# Mutating a minibinder against a thioesterase domain-containing protein

The target was a thioesterase domain-containing protein, or possibly one domain of it, with this sequence: MAEGEPEDFAAALNDAAIDGWISAMGLRLIRATRDEVEAELDIGPQHRQAYGIVHGGVHAGIVETLASIGAALHALPDGRSVVGLENHTSFLRAVRSGRLRATARPLDRGRRTQIWEGSVYDEEGRLCASGRVRLLVLEPDATLAGQRAGTPG

Its site was a largely hydrophobic patch of helices and loops with charged edges. The binder, 63 residues long, started as: MKKLTKEQRAIAIALALFPGLSEEEIRRAIENGVTTDDPKYRRGLEAVIEIARRLVEEKEARQ

In silico complex, binder last:
């Protein structure tokens, strides 16, 4: 038991993903802490491009998603949210079928930005994609939604 | 000036995670339990509230 380590939210996040991008991709979180996010995805026809290999956008989407989750888990307790600013993912090896496994870890966590590194592996453990995501860390509003609940203009 | 209570922080986190609900709906769910008619939607909202509470508690434990 890893006492003193960040809490893992993977099970709850999987339950919370009732629709939206995570559900649409078929991504399943294995581990989700503020310091590490891990997931897997079973490759299906919806993931393949015209030549039958996994579309680069799937790899980039996985990297973006894991980075966003990790950054949010780090920032939300302080009342801050995150949005993706830049995703630079390289596609290193074609893969057609089976299960992808991906991980993301922080490289730098500043007050205004975070940089996370993500990697996607095939079932043989070979690196298929690698990327970095820059996220903008947004300051909270001064109070709860009261300032945002103003009358329509 | 004023600091947010634990409950107010949980509400803010839940709103960030589940923006389709109003602050009042989330506050009622936190105070009284989730009452939605759709079982899948109920499970999702309960999970969001659980995440929000655990994140508030995690920060408190580290101080």
């Amino acid at each position: 038991m890893a006492e003193g380590e960040p809490e893992d939210f993977a099970a709850a996040l999987n339950d919370a993903a009732i629709d939206g991008w995570i559900s649409a991709m078929g991504l399943r979180l294995i581990r989700a802490t503020r310091d590490e996010v891990e997931a897997e995805l079973d490759i299906g026809p919806q993931h393949r491009q015209a030549y039958g290999i996994v579309h680069g956008g799937v790899h980039a989407g996985i990297v973006e998603t894991l980075a966003s989750i990790g950054a949010a888990l780090h920032a939300l307790p302080d009342g801050r949210s995150v949005v993706g600013l830049e995703n630079h993912t390289s596609f290193l090896r074609a893969v057609r079928s089976g299960r992808l496994r991906a991980t993301a870890r922080p490289l730098d966590r500043g007050r205004r930005t975070q940089i996370w590194e993500g990697s996607v592996y095939d079932e043989e453990g070979r690196l298929c994609a690698s990327g970095r995501v820059r996220l903008l860390v947004l300051e909270p509003d001064a109070t709860l939604a009261g300032q945002r609940a103003g009358t329509p203009g | 000036m004023k600091k947010l209570t634990k409950e107010q922080r949980a509400i803010a986190i839940a709103l960030a995670l589940f923006p389709g609900l109003s602050e009042e709906e989330i506050r009622r769910a936190i105070e009284n339990g989730v009452t939605t008619d759709d079982p899948k939607y109920r499970r999702g909202l309960e999970a969001v509230i659980e995440i929000a509470r655990r994140l508030v508690e995690e920060k408190e434990a580290r101080q």

Binder helix 3 ran from target Asp15 and Ile18, across Phe9 and Leu13, to Arg34 and Asp78, while binder helix 1 leaned on target Leu76. All structures and binding outcomes here were computed, not measured.

## Alanine 16 to threonine

Binder Ala16, in helix 1, only grazed target Leu76. With threonine there, predicted binding was essentially unchanged. The larger side chain did settle against Leu76, but that apparently added little, and the starting design remained the running best.

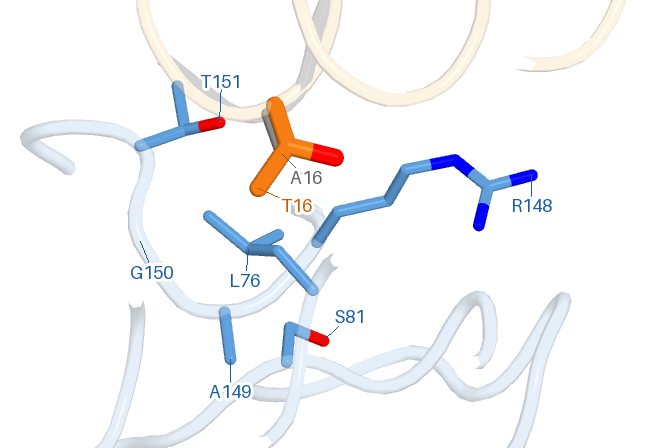
Binder alanine 16 to threonine, with the old side chain in gray, the new one in orange and target residues, including Leu76 and Ser81, in blue. Each close-up shows one of several predicted models, with close polar atoms joined by dashes; the text counts only contacts that most of the models share.

## Leucine 17 to phenylalanine, leucine 55 to tyrosine, glutamate 58 to aspartate

Binder Leu17 touched target Leu76. In helix 3, Leu55 sat among target Phe9, Leu73, Leu76 and Pro77, while Glu58 formed a salt bridge with target Arg34 and a hydrogen bond to the Glu7 backbone. Together the mutations were predicted to weaken binding greatly. No reliable bound arrangement emerged. The rings may have crowded the hydrophobic patch, or aspartate may have fallen short of its partners.

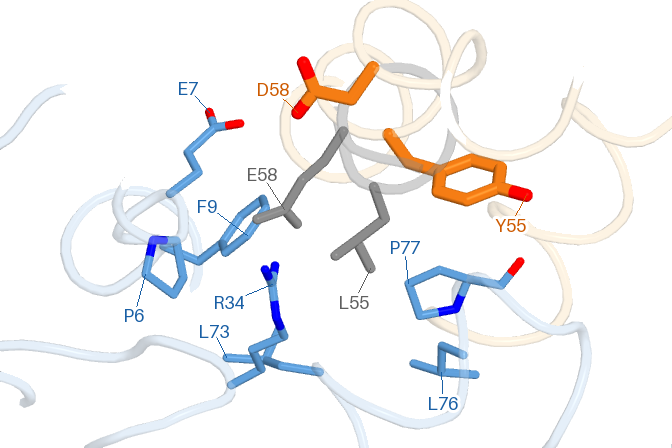
Binder leucine 55 to tyrosine and glutamate 58 to aspartate, laid onto the earlier pose near target Phe9, Arg34 and Leu76.

## Glycine 44 to alanine

Binder Gly44, in helix 3, lay just within reach of target Asp15, Ala16 and Ile18. Alanine strengthened predicted binding, and this design became the running best. The new methyl group rested on target Ala16 and Ile18, although binder Tyr41 lost its contact with Ile18. Alanine probably filled a small gap, and may also have steadied the helix.

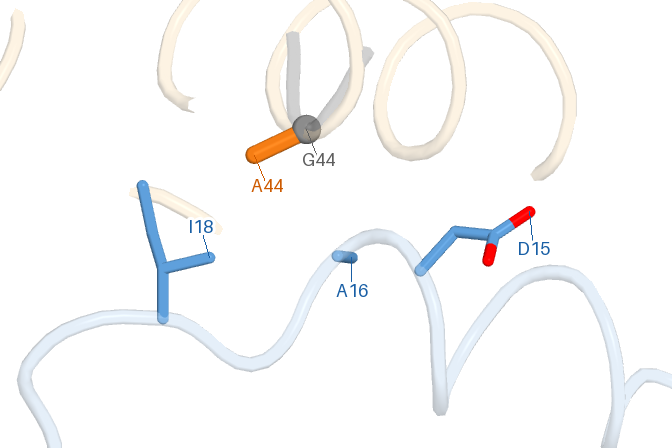
Binder glycine 44 to alanine, with target Asp15, Ala16 and Ile18.

## Phenylalanine 18 to tryptophan, alanine 47 to asparagine, arginine 62 to lysine

Binder Phe18, in a loop, brushed target Ile18. In helix 3, Ala47 lay against target Ala12, Asp15 and Ala16, and Arg62 sat near the like-charged target Arg34. Modelled binding weakened sharply, and the binder could not be placed with confidence. A larger, polar residue in the close fit at position 47 was a plausible cause, though it was never tested alone.

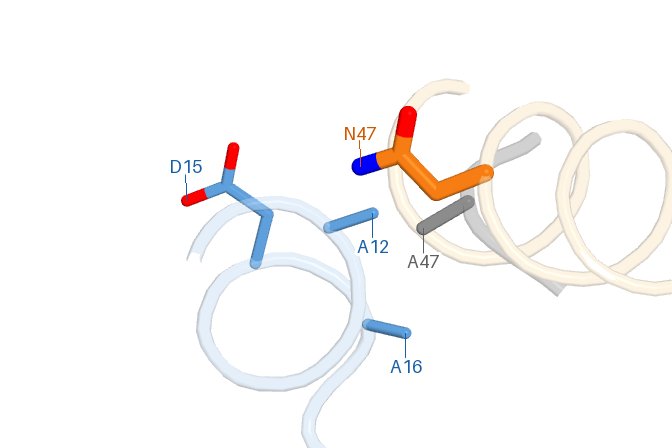
Binder alanine 47 to asparagine, with target Ala12, Asp15 and Ala16.

## Alanine 16 to threonine, alongside Ala44

In the running best, binder Ala16 made glancing contact with target Leu76 and Gly150. Threonine again left predicted binding about where it was. It packed against Leu76 as before, suggesting that extra contact here was worth little, and it was not kept.

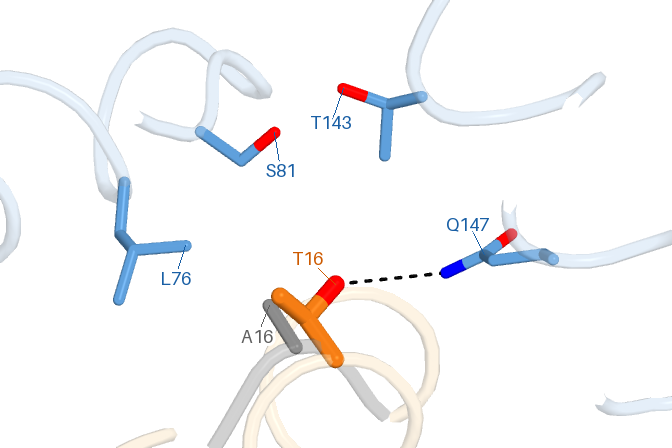
Binder alanine 16 to threonine, with target Leu76, Ser81, Thr143 and Gln147.

## Isoleucine 13 to valine, leucine 15 to alanine, alanine 44 to valine

In binder helix 1, Ile13 touched target Leu76 and Leu15 had no consistent target partner. Binder Ala44 rested on target Ala16 and Ile18. This design was predicted to bind far more weakly and gave no trustworthy complex. Branched valine may have been too bulky where a methyl group fitted, but trimming helix 1 could equally have cost packing at the interface or within the binder.

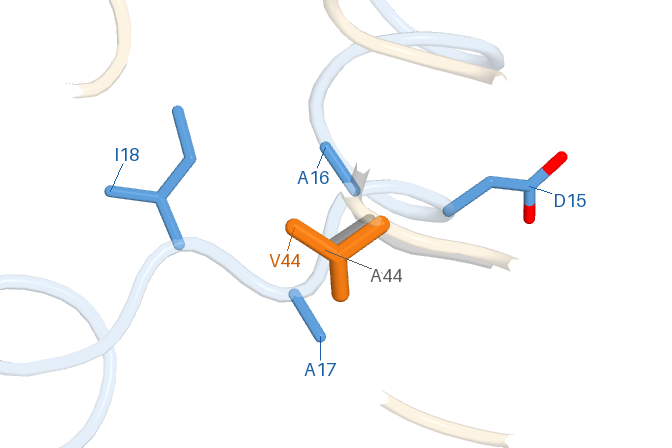
Binder alanine 44 to valine, with target Asp15, Ala16, Ala17 and Ile18.

## Alanine 12 to lysine

Binder Ala12, in helix 1, made no lasting contact with the target. Lysine made no appreciable difference to predicted binding and was set aside. It only skimmed target Pro140 and Asp141, probably too loosely for its charge to matter.

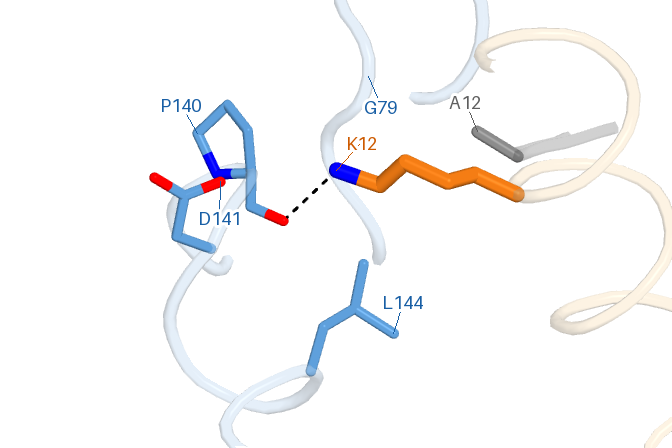
Binder alanine 12 to lysine, near target Pro140 and Asp141.

## Proline 19 to serine, arginine 43 to alanine, leucine 55 to asparagine

Binder Pro19, in the loop, grazed target Pro152, and binder Arg43, in helix 3, lay on target Asp15. Binder Leu55 occupied the patch around target Phe9 and Leu76. The prediction was a large loss of binding strength, with no dependable pose. Putting a polar amide in that greasy patch was likely costly, although the other mutations may have contributed.

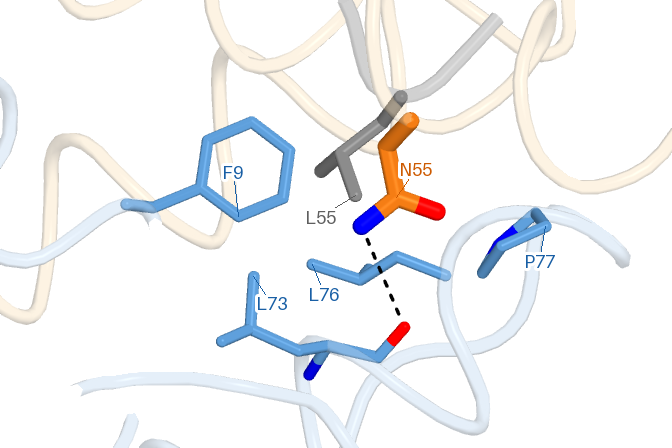
Binder leucine 55 to asparagine, with target Phe9, Leu73, Leu76 and Pro77.

## Lysine 59 to glycine

Binder Lys59, late in helix 3, lay against target Pro77 and formed a salt bridge with Asp78. Removing its side chain was predicted to strengthen binding greatly, and Gly59 joined Ala44 in the running best. Glycine scarcely reached Pro77, but the binder shifted: its Phe18 now met target Leu13 and Ala16, and its Glu58 met Pro77. The lysine may have been holding the binder out of a better seating, one worth more than an exposed salt bridge.

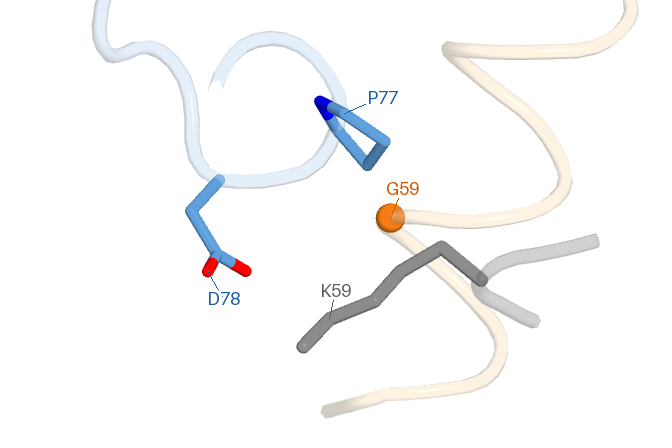
Binder lysine 59 to glycine, with target Pro77 and Asp78.

## Arginine 62 to glutamate

Binder Arg62 still sat near target Arg34, but now also touched target Pro77, paired with Asp78 and hydrogen-bonded to the His74 backbone. Reversing its charge weakened predicted binding severely. Glutamate gained a salt bridge to Arg34, yet gave up arginine's contacts and faced the negative Asp78. Binder Glu58 also came close to the like-charged target Glu7, and binder Phe18 left target Leu13. These costs seemingly outweighed the relieved repulsion.

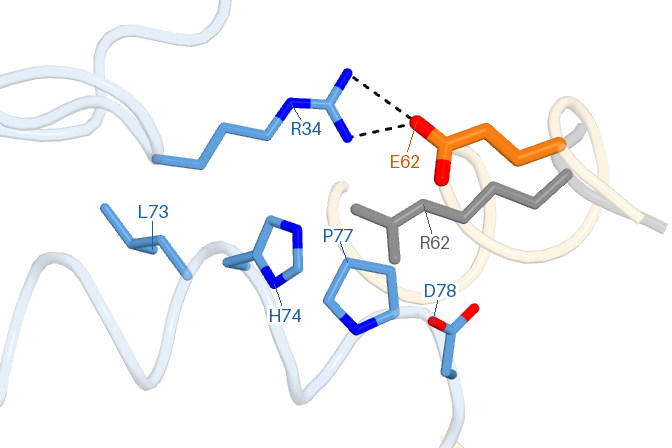
Binder arginine 62 to glutamate, near target Arg34, His74 and Asp78.

## Alanine 12 to lysine, glycine 20 to glutamine, arginine 43 to lysine

Binder Ala12 and the loop residue Gly20 had no stable target contacts, and binder Arg43 by now only brushed target Asp15. Computed binding strengthened, and all three mutations were carried forward. Gln20 hydrogen-bonded to the backbone of target Ile18 and lay against target Asp19 and Gly20. Lys43 formed a salt bridge with target Asp15, while Lys12 hardly reached target Pro140. The new polar bonds were the likeliest explanation, though this design could not apportion the credit.

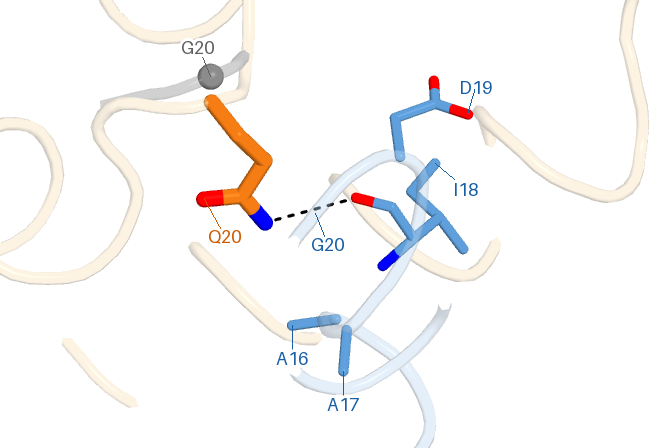
Binder glycine 20 to glutamine, near target Ile18, Asp19 and Gly20.

## Alanine 16 to proline

Binder Ala16 lightly touched target Leu76 and Ser81. Proline was predicted to weaken binding by a wide margin. It held no steady contact itself, and binder Gln20 lost its hold on target Ile18 and Gly20, although binder Arg54 gained a hydrogen bond to the target Asp8 backbone. Lacking an amide hydrogen, proline probably distorted helix 1 and the loop beyond it, at a position that had tolerated threonine.

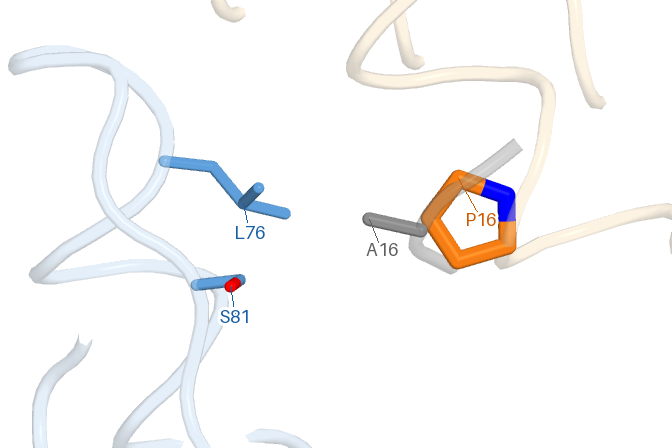
Binder alanine 16 to proline, with target Leu76 and Ser81.

## Glutamine 20 to valine

Binder Gln20 bonded to the backbone of target Ile18 and touched target Asp19 and Gly20. With valine, predicted binding was weaker. Only the Asp19 contact survived. Since valine's short side chain cannot hydrogen-bond, this supported a role for glutamine's reach and amide group.

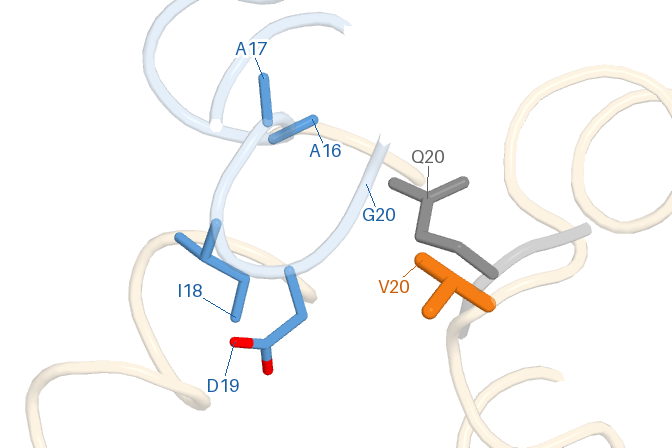
Binder glutamine 20 to valine, near target Ile18, Asp19 and Gly20.

## Phenylalanine 18 to methionine, leucine 55 to phenylalanine, glutamate 58 to glutamine

Binder Phe18 lay on target Leu13 and Ala16, binder Leu55 filled the hydrophobic patch, and binder Glu58 paired with target Arg34 and touched Pro77. The combination greatly weakened modelled binding. Met18 found no steady partner, Phe55 kept leucine's neighbours, and Gln58 traded the salt bridge for a hydrogen bond to target Glu7. Binder Lys12 gained a bond to the target Pro140 backbone, but binder Leu17 and Gln20 lost contacts. The losses were too scattered to blame on one mutation.

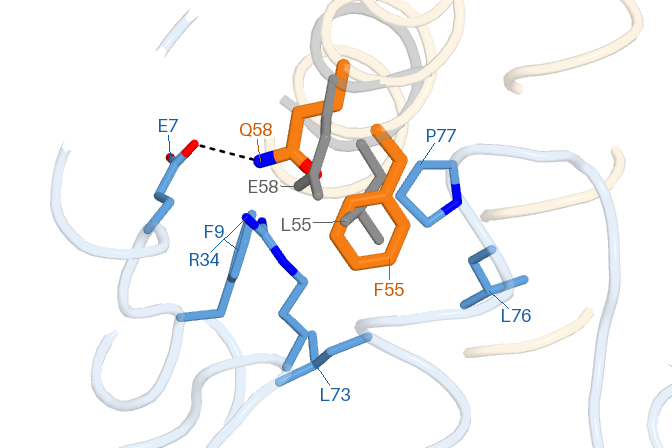
Binder leucine 55 to phenylalanine and glutamate 58 to glutamine, near target Glu7, Phe9, Arg34 and Leu76.

## Lysine 40 to arginine

Binder Lys40, in helix 3, leaned on target Ile18. Predicted binding held level with arginine, so lysine stayed. Arginine kept that contact and added a salt bridge to target Asp19; the contacts did not explain why this brought no gain.

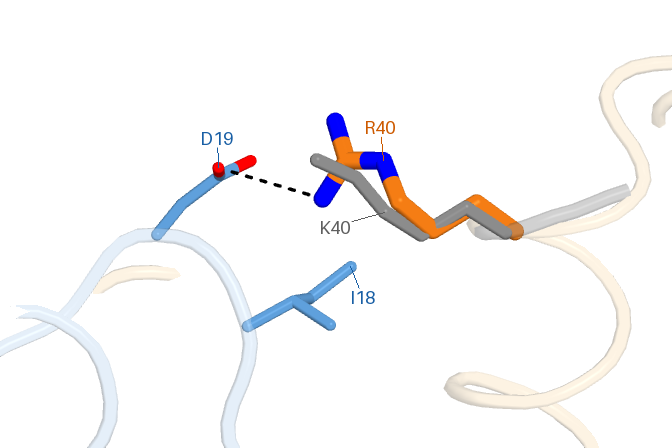
Binder lysine 40 to arginine, with target Ile18 and Asp19.

## Alanine 47 to glycine

Binder Ala47 nestled against target Ala12, Asp15 and Ala16. Glycine was predicted to weaken binding. It kept only faint contact with the two alanines, and binder Gln20 slipped off target Asp19. Losing the methyl group probably left a gap and loosened the helix, much as glycine may have done at position 44.

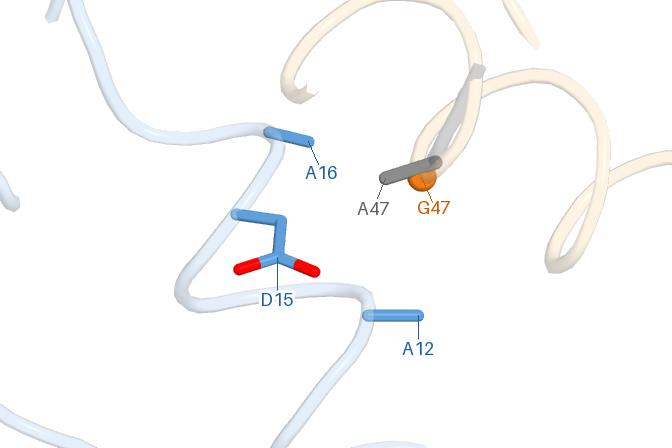
Binder alanine 47 to glycine, with target Ala12, Asp15 and Ala16.

## Lysine 40 to histidine

Binder Lys40, resting on target Ile18, was next replaced by histidine. Binding was predicted to stay much the same, and the running best stood. Histidine also lay against Ile18, suggesting that quite different side chains could supply this contact.

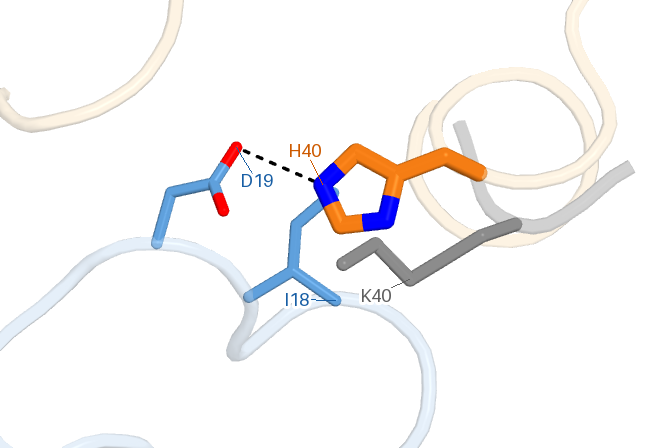
Binder lysine 40 to histidine, with target Ile18 and Asp19.

## The final design and what the target wanted

The best design overall carried alanine 12 to lysine, glycine 20 to glutamine, arginine 43 to lysine, glycine 44 to alanine and lysine 59 to glycine. It was predicted to bind far more strongly than the starting design, through a confidently modelled interface.

Its sequence was: MKKLTKEQRAIKIALALFPQLSEEEIRRAIENGVTTDDPKYRKALEAVIEIARRLVEEGEARQ

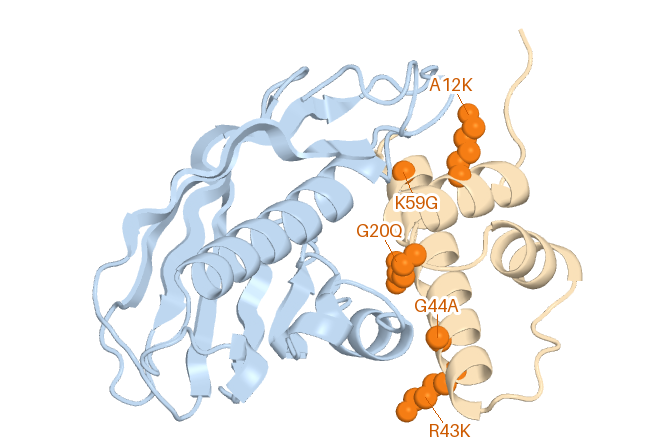
The whole final complex, with the target pale blue, the binder pale orange and side chains that differ from the start as orange spheres.

The predictions favored a close, nonpolar fit along binder helix 3. Alanines at 44 and 47 suited the tight approach around target Ala16, while binder Ile51 and Leu55 covered target Phe9 and the nearby leucines. Binder Ile13, Leu17 and Phe18 extended that hydrophobic surface. Glycine was much preferred to lysine at 59, apparently because it let the binder reseat.

Around the rim, the favored design matched polar partners: binder Gln20 with the target Ile18 backbone, and binder Lys43, Arg54, Glu58 and Arg62 with target Asp15, Glu7, Arg34 and Asp78, respectively. Extra contacts from binder positions 12, 16 and 40 earned little on their own.

The predictions argued against proline at binder position 16, valine at 20, glycine at 44 or 47, and glutamate at 62. They also disfavored every design that replaced Leu55 or went larger than alanine at 44 or 47, though those mutations were only ever tried together with others.